# A minibinder along the strands of a phosphodiesterase

The starting design is a 63-residue minibinder that pairs its strands with those of its target, a glycerophosphodiester phosphodiesterase from Streptomyces scabiei.

Target sequence: MRTVTAVAHRGAPYLHRENTLDSLRAGLGLGADAVEFDVRTTRDGVPVLLHDSTLDRLWKVERPLSALSAAELSGLTAGGVPTLADALLATGDSRVMVDLPGAVNRRAVRRVLDVVREHEAEERVYYSADPPTLLAVRAATSWLLYTTEAAEKVKQEDMSG

Starting design: MLILAPNGDEFPAERQDDGDATYIVVPDDDDDDDDDEVFVIIDLINGRSVDVTLNPDGSVEVR

Here is the predicted structure of the unmutated complex.
């Protein structure tokens, strides 16, 4: 017997602007088991929720996200574009599918994984991407777990003396 | 398109177009586990509640 998990694509985009916290909450409220959202990274490395490489379609700002800092993005969109951190908090314990559109460099992948770990969400996050990007996620996930485990052992030894 | 689960499993995403732009993700797992999971990625339109059924023949219905 197979279990079916219904995943709300970008939340509930016909009720609220796609990839916003209201959209994600509405998707869960309509009965979806999980939500999917798209993540890109600002110029200064902050993962935020956006499918397109530019802010034109959704926010009427004809600028590429990669040219904006998080502060500039917030100013131009009145704080309407959530960070990944905001989305992880807003979705509680629900499973989430993080889509990484386009080509994603290793630094951006690491920033996404750092946020997921900082929010202790590793066990409820699924990643979706084209195969080359997903390979980068897998490689970075393995490296991050090794590095974090080593750092935690050093801190425990320091504290326990 | 591939999906990476928290446990490290990867599986393909197949598109099924039944009017809701649904992606159907079916793990191809031959270990005879009855707990196989199917993800259905749905564009929620018209503000309806989501009610998803997996039929015995493997097809997916969204109501």
């Amino acid at each position: 017997m197979r279990t079916v998990t219904a995943v709300a694509h970008r939340g509930a985009p016909y009720l609220h602007r796609e990839n916003t916290l209201d959209s994600l909450r509405a998707g869960l409220g309509l009965g979806a088991d999980a939500v999917e959202f798209d993540v890109r990274t600002t110029r200064d490395g902050v993962p935020v929720l956006l499918h397109d490489s530019t802010l034109d379609r959704l926010w009427k700002v004809e600028r590429p996200l990669s040219a904006l800092s998080a502060a500039e993005l917030s100013g131009l969109t009145a704080g309407g574009v959530p960070t990944l951190a905001d989305a992880l908090l807003a979705t509680g314990d629900s499973r989430v599918m993080v889509d990484l559109p386009g080509a994603v460099n290793r630094r951006a992948v690491r920033r996404v994984l750092d946020v997921v770990r900082e929010h202790e969400a590793e066990e409820r996050v699924y990643y979706s991407a084209d195969p080359p990007t997903l390979l980068a996620v897998r490689a970075a996930t393995s490296w991050l777990l090794y590095t974090t485990e080593a750092a935690e052992k050093v801190k425990q030894e320091d504290m326990s003396g | 398109m591939l999906i990476l689960a928290p446990n490290g499993d990867e599986f393909p995403a197949e598109r099924q177009d039944d009017g809701d732009a649904t992606y159907i993700v079916v793990p191809d797992d031959d270990d005879d586990d009855d707990d196989d999971e199917v993800f259905v990625i749905i564009d929620l339109i018209n503000g309806r509640s989501v009610d998803v059924t997996l039929n015995p023949d493997g097809s997916v219905e969204v109501r």

All structures, and the effect of every substitution, are computed rather than measured.

In the binder's first strand, Leu2 and Leu4 form backbone hydrogen bonds with target Ala129 and Tyr127. Following an acidic loop, binder residues 36 to 42 form a central stretch that pairs with the target from Thr3 to His9. Later binder loops reach target Tyr14 and Leu30. Each variant is made from the best design so far, the parent, and compared with it.

## The strands and their flanks

Binder Leu4 lies against target Tyr127, Leu134, Val137 and Arg138, binder Pro6 against target Glu123, Val125 and Tyr126, and binder Ile41 against target Val7, His9 and Met97. What happens with Leu4Asp, Pro6Ser and Ile41Lys together?

Computed binding goes down, and the binder can no longer be placed reliably. Burying charges on largely nonpolar surfaces is a likely cost, though no single substitution can be blamed.

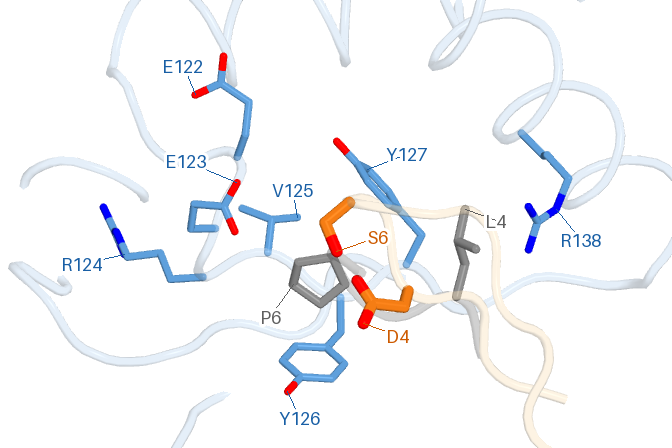
Pro6Ser and Leu4Asp, overlaid on the parent's pose near target Tyr126, Tyr127 and Arg138, with old side chains gray, new ones orange and target residues blue. Dashes in these pictures mark polar contacts in a single prediction; a bond that most other predictions lack is treated as absent in the text.

Binder Gly8 hydrogen-bonds to target Arg138 through its backbone. What does Gly8Phe do?

It is predicted to impair binding and yields no dependable placement. The position may need glycine's small size or backbone freedom.

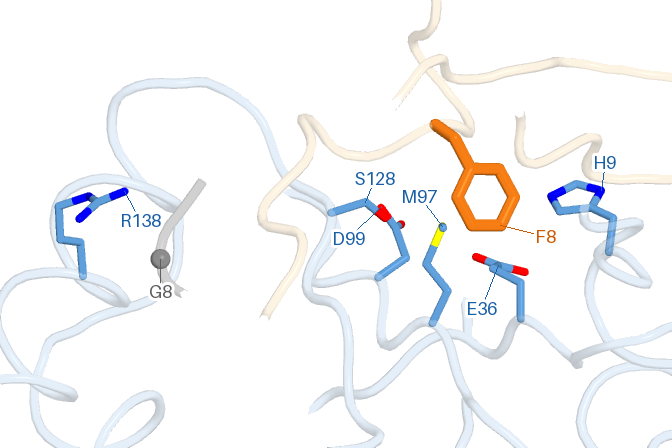
Gly8Phe, overlaid on the parent's pose, with target His9, Met97, Ser128 and Arg138.

Binder Leu54 touches target Arg2 and Val4. Does shortening it with Leu54Val matter?

The substitution is predicted to be neutral and is not kept. Valine still reaches target Val4, suggesting that the lost contact with Arg2 is dispensable.

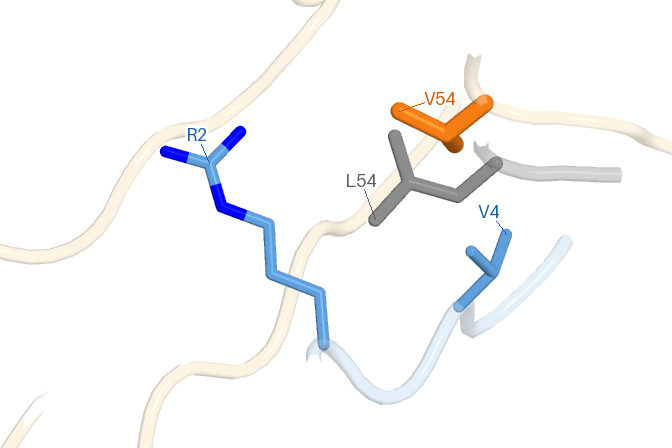
Leu54Val beside target Arg2 and Val4.

## The loops

Binder Asp51 has no consistent partner, while its neighbour Val52 rests on target Val4 and Ala6. How does Asp51Arg with Val52Pro fare?

The modelled interaction gets stronger, and this variant becomes the parent. Arg51 forms a salt bridge with target Asp33 and a hydrogen bond to the backbone of target Gly31, while Pro52 keeps valine's contacts. Some loop contacts go, including binder Val50's backbone bond to target Leu30. Charge complementarity and a stiffer loop could both contribute.

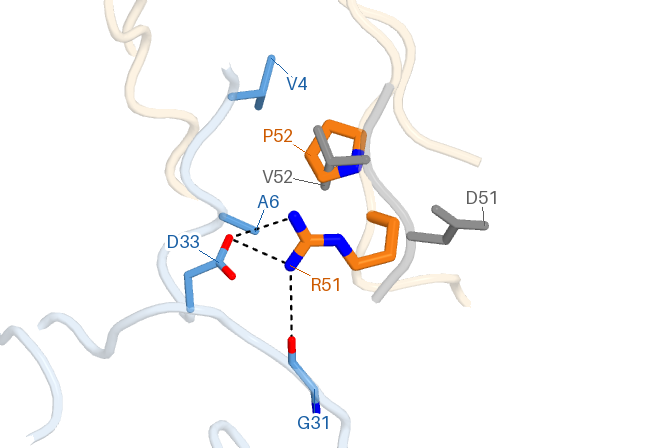
Asp51Arg and Val52Pro with target Val4, Ala6, Gly31 and Asp33.

Binder Ala5 sits against target Tyr126, and binder Asp34 grazes target Met1. What follows from Ala5Val and Asp34Ser?

The pair is predicted to be deleterious. Val5 still meets target Tyr126, Ser34 finds no lasting partner, and binder Pro6 loses target Val125. These small shifts do not clearly explain the decline.

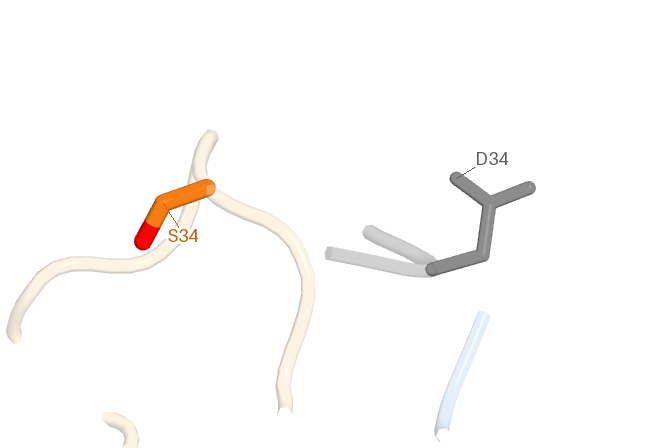
Asp34Ser, with the parent overlaid on the new pose and no target residue near enough to draw.

In the parent, binder Asn46 leans on target Tyr14. What would you expect of Asn46Pro?

It is predicted to improve binding and is carried forward. Proline keeps the same partner. Its ring may suit the aromatic surface better than an amide does, or it may steady the loop.

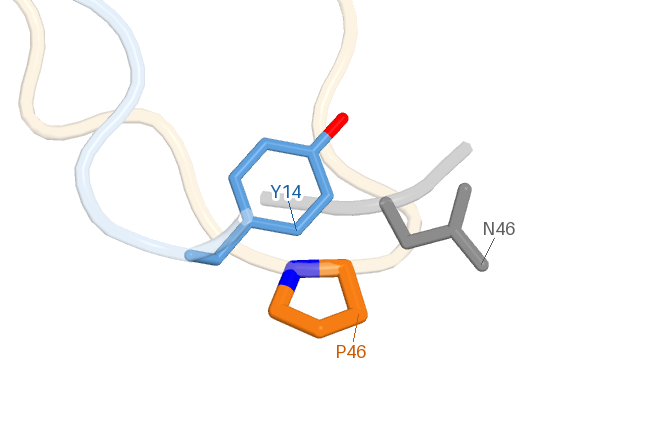
Asn46Pro next to target Tyr14.

## Around target Tyr126 and Val4

Binder Pro6 still meets target Glu123, Val125 and Tyr126. Binder Phe39 touches target Thr5, Val7, Arg95 and Tyr126, while binder Val40 pairs its backbone with target Thr5 and Val7. What do Pro6Arg, Phe39Tyr and Val40Ile do together?

The modelled interaction gets weaker. Arg6 and Tyr39 both hydrogen-bond to target Tyr126, and Ile40 reaches target Val4. However, the binder shifts, and its Leu2 loses the backbone bond to target Ala129. The larger side chains may gain their contacts at the expense of strand pairing.

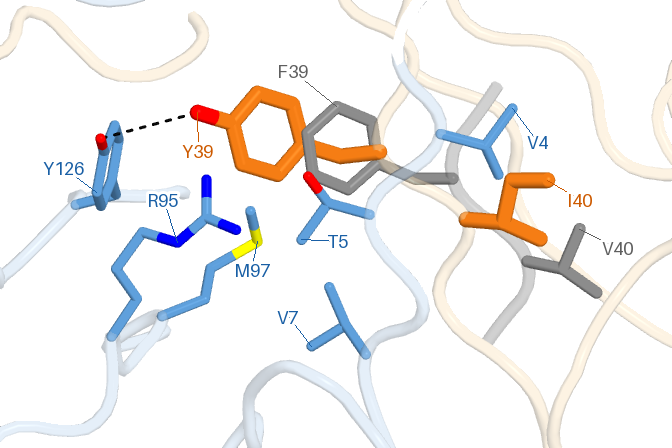
Phe39Tyr and Val40Ile among target Val4, Thr5, Val7, Arg95, Met97 and Tyr126.

Take binder Phe39 again, along with Leu54, which lies on target Arg2 and Val4. What comes of Phe39His and Leu54Gln?

Computed binding drops. His39 hydrogen-bonds to target Arg95, and Gln54 leaves target Val4 to bond with the backbone of target Arg2. New polar bonds may not repay lost nonpolar burial, since polar groups must shed water to form them.

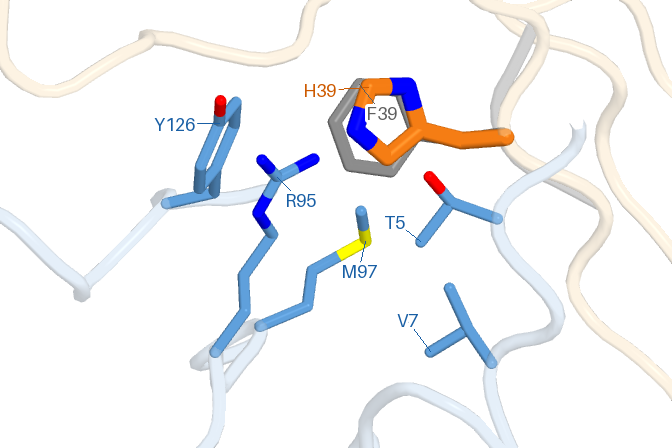
Phe39His with target Thr5, Val7, Arg95 and Tyr126.

Binder Ile3 nestles among target Met97, Tyr126 and Ser128. What is the effect of Ile3Val?

Predicted binding is about the same, so the parent stays. Valine reaches the same partners, which suggests that isoleucine's extra carbon adds little.

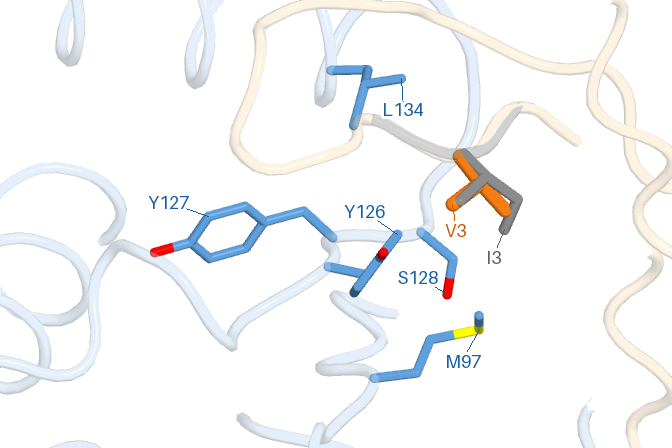
Ile3Val near target Met97, Tyr126 and Ser128.

Binder Asp34 only brushes target Met1, while binder Val40 holds target Thr5 and Val7 through its backbone. How do Asp34Pro and Val40Met fare?

They are predicted to impair binding severely. Met40 keeps the backbone bonds and adds target Val4, and Pro34 hardly meets the target. Binder Asp36 and Phe39 lose their packing against target Arg2 and Arg95, respectively. A constrained loop or a crowded strand could be responsible.

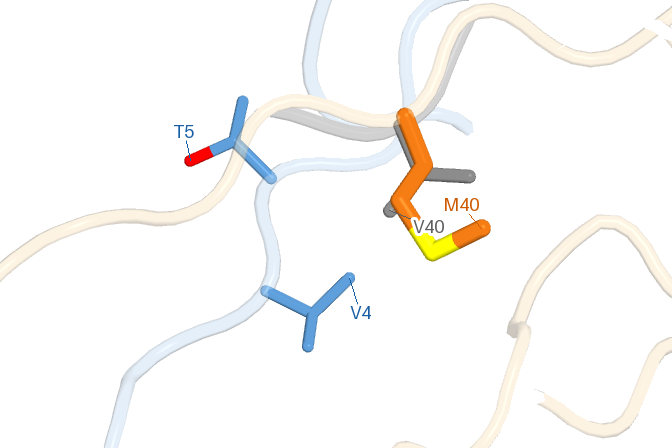
Val40Met beside target Val4 and Thr5.

Return to binder Ile3, on target Met97, Tyr126 and Ser128, and binder Leu54, on target Arg2 and Val4. What if Ile3Leu accompanies Leu54Gln?

The combination is predicted to be neutral and is set aside. Leu3 gives up target Ser128, and Gln54 again bonds to the backbone of target Arg2. Glutamine's tolerance here points toward Phe39His as the likelier cause of that earlier drop, without proving it.

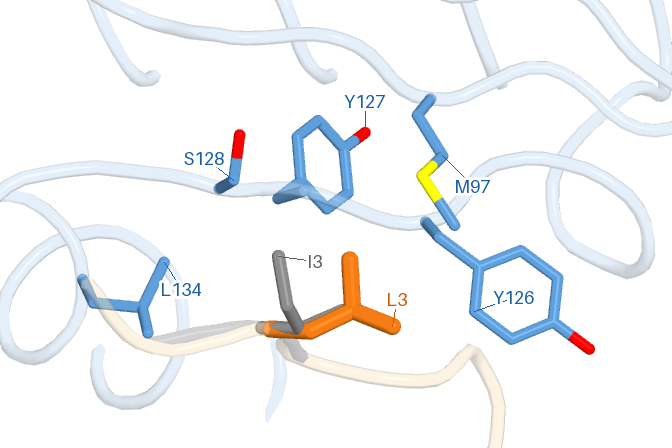
Ile3Leu near target Met97, Tyr126 and Ser128.

## The polar rim

Binder Asp43 hydrogen-bonds to target His9, and binder Gly58 skims target Arg2. What do Asp43Asn and Gly58Ile bring?

The modelled interaction gets much weaker. Asn43 retains the bond and Ile58 meets target Val4, while binder Asp36 and Ile42 stop packing against target Arg2 and Ala6. The lost charge or the replaced glycine may matter, but the contacts do not account for so large an effect.

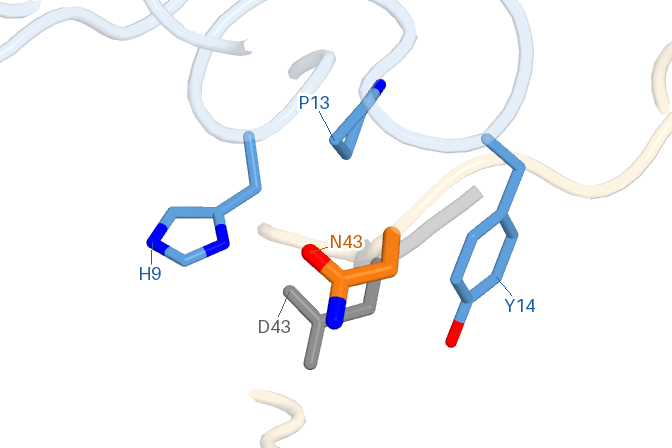
Asp43Asn with target His9, Pro13 and Tyr14.

Binder Glu10 lies against target Leu134 and forms a salt bridge with target Arg138. What does Glu10Leu change?

Computed binding holds about level, and the parent is retained. Leucine touches both partners, though the salt bridge goes, as does binder Leu2's backbone bond to target Ala129. Nonpolar contact may make up the difference.

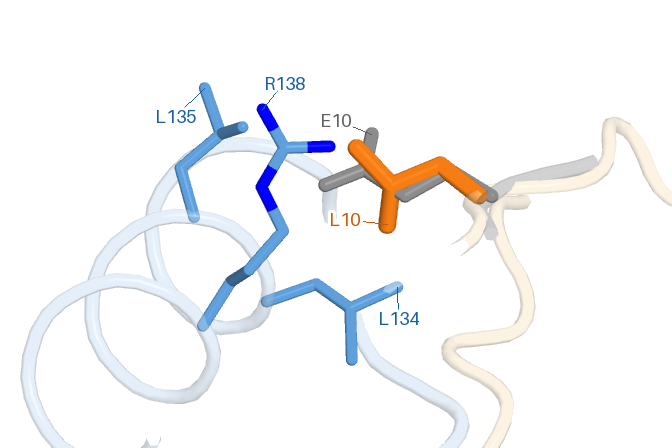
Glu10Leu beside target Leu134 and Arg138.

Binder Gln16 has no regular partner, binder Ile45 just reaches target Tyr14, and binder Ile3 still meets target Met97, Tyr126 and Ser128. What results from Ile3Val, Gln16Asp and Ile45Lys?

Computed binding goes up sharply, making this variant the parent. The substituted positions keep much the same contacts, but binder Asp34 and Asp35 gain hydrogen bonds to the backbone of target Arg2 and Met1. Ile3Val alone is predicted to be neutral, so the gain presumably involves one or both of the others, perhaps by indirectly settling the acidic loop.

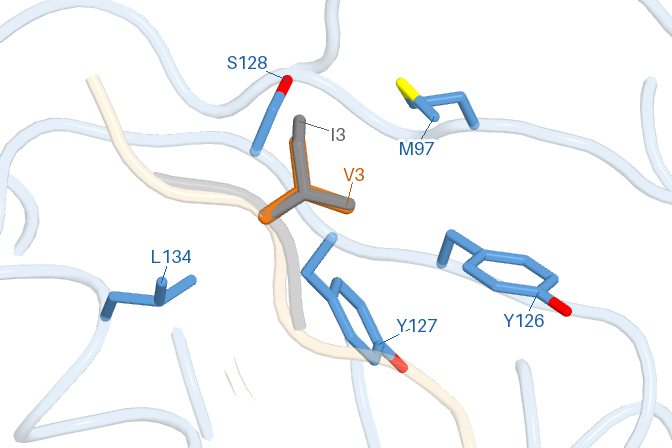
Ile3Val with target Met97, Tyr126 and Ser128.

Neither Asn7 nor Ala21 of the binder keeps in contact with the target. Do Asn7Asp and Ala21Asp make a difference?

They are predicted to be strongly deleterious. Neither aspartate engages the target, yet binder Asp34 loses its backbone bond to target Arg2. Extra negative charge may unsettle an already acidic binder, though direct contacts offer no explanation.

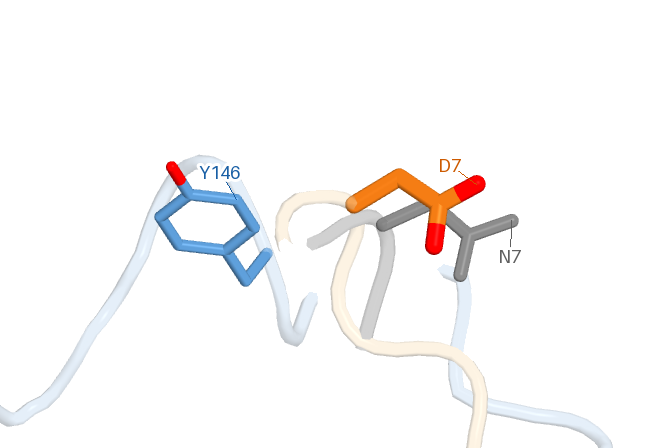
Asn7Asp with target Tyr146.

Binder Asp9 makes glancing contact with target Arg138, and binder Asp35 hydrogen-bonds to the backbone of target Met1. Where do Asp9Leu and Asp35Pro lead?

The pair is predicted to impair binding. Leu9 remains peripheral, and Pro35 touches target Met1 without the hydrogen bond. Binder Asp34 loses its backbone bonds to target Met1 and Arg2, suggesting that proline bends the loop out of its pairing geometry.

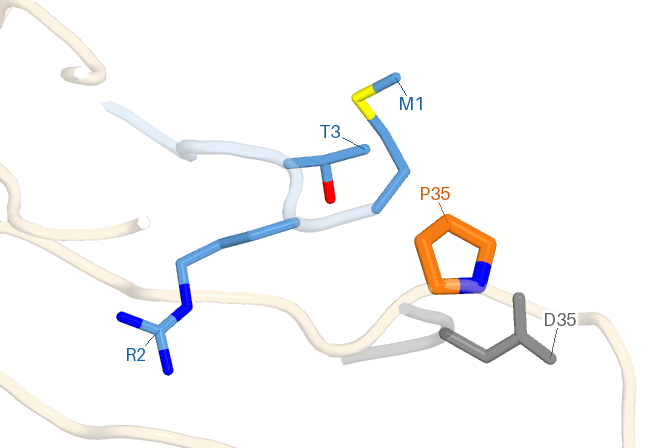
Asp35Pro beside target Met1, Arg2 and Thr3.

## The whole interface

The best design carries Ile3Val, Gln16Asp, Ile45Lys, Asn46Pro, Asp51Arg and Val52Pro. It is predicted to bind far better than the start, with a confidently modelled interface.

Final design: MLVLAPNGDEFPAERDDDGDATYIVVPDDDDDDDDDEVFVIIDLKPGRSVRPTLNPDGSVEVR

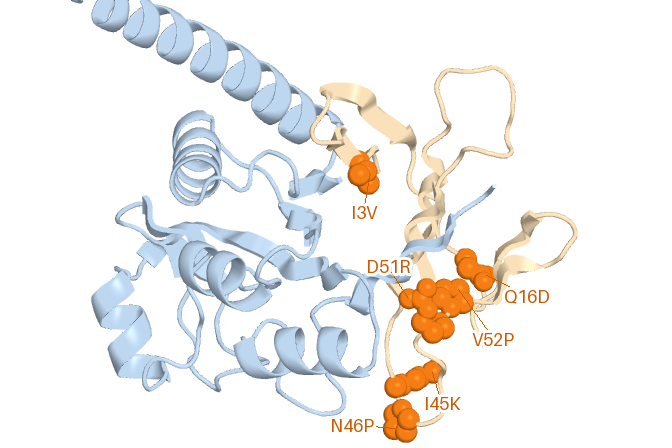
The final complex, with the target pale blue, the binder pale orange and side chains that differ from the start as orange spheres.

The predictions favor a binder that preserves backbone pairing along target Thr3 to His9 and Tyr127 to Ala129. Nonpolar binder side chains support that pairing: Leu2, Leu4, Pro6, Phe39 and Ile41, with a compact valine at 40. Around the edges, they favor binder Pro46 against target Tyr14, the binder's Arg51 and Pro52 beside target Asp33 and Val4, and an acidic loop able to pair with the target's first residues. Binder position 3 accepts valine, isoleucine or leucine, position 10 glutamate or leucine, and position 54 leucine, valine or glutamine.

The predictions argue against phenylalanine in place of binder Gly8. Less certainly, because these substitutions come in groups, they also disfavor charge at binder positions 4 and 41, polar rings at 39, added bulk at 5, 40 or 58, proline at 34 or 35, loss of the charge at 43, and aspartates at 7 and 21. A new side-chain hydrogen bond looks most promising where it leaves the paired strands and their nonpolar contacts intact.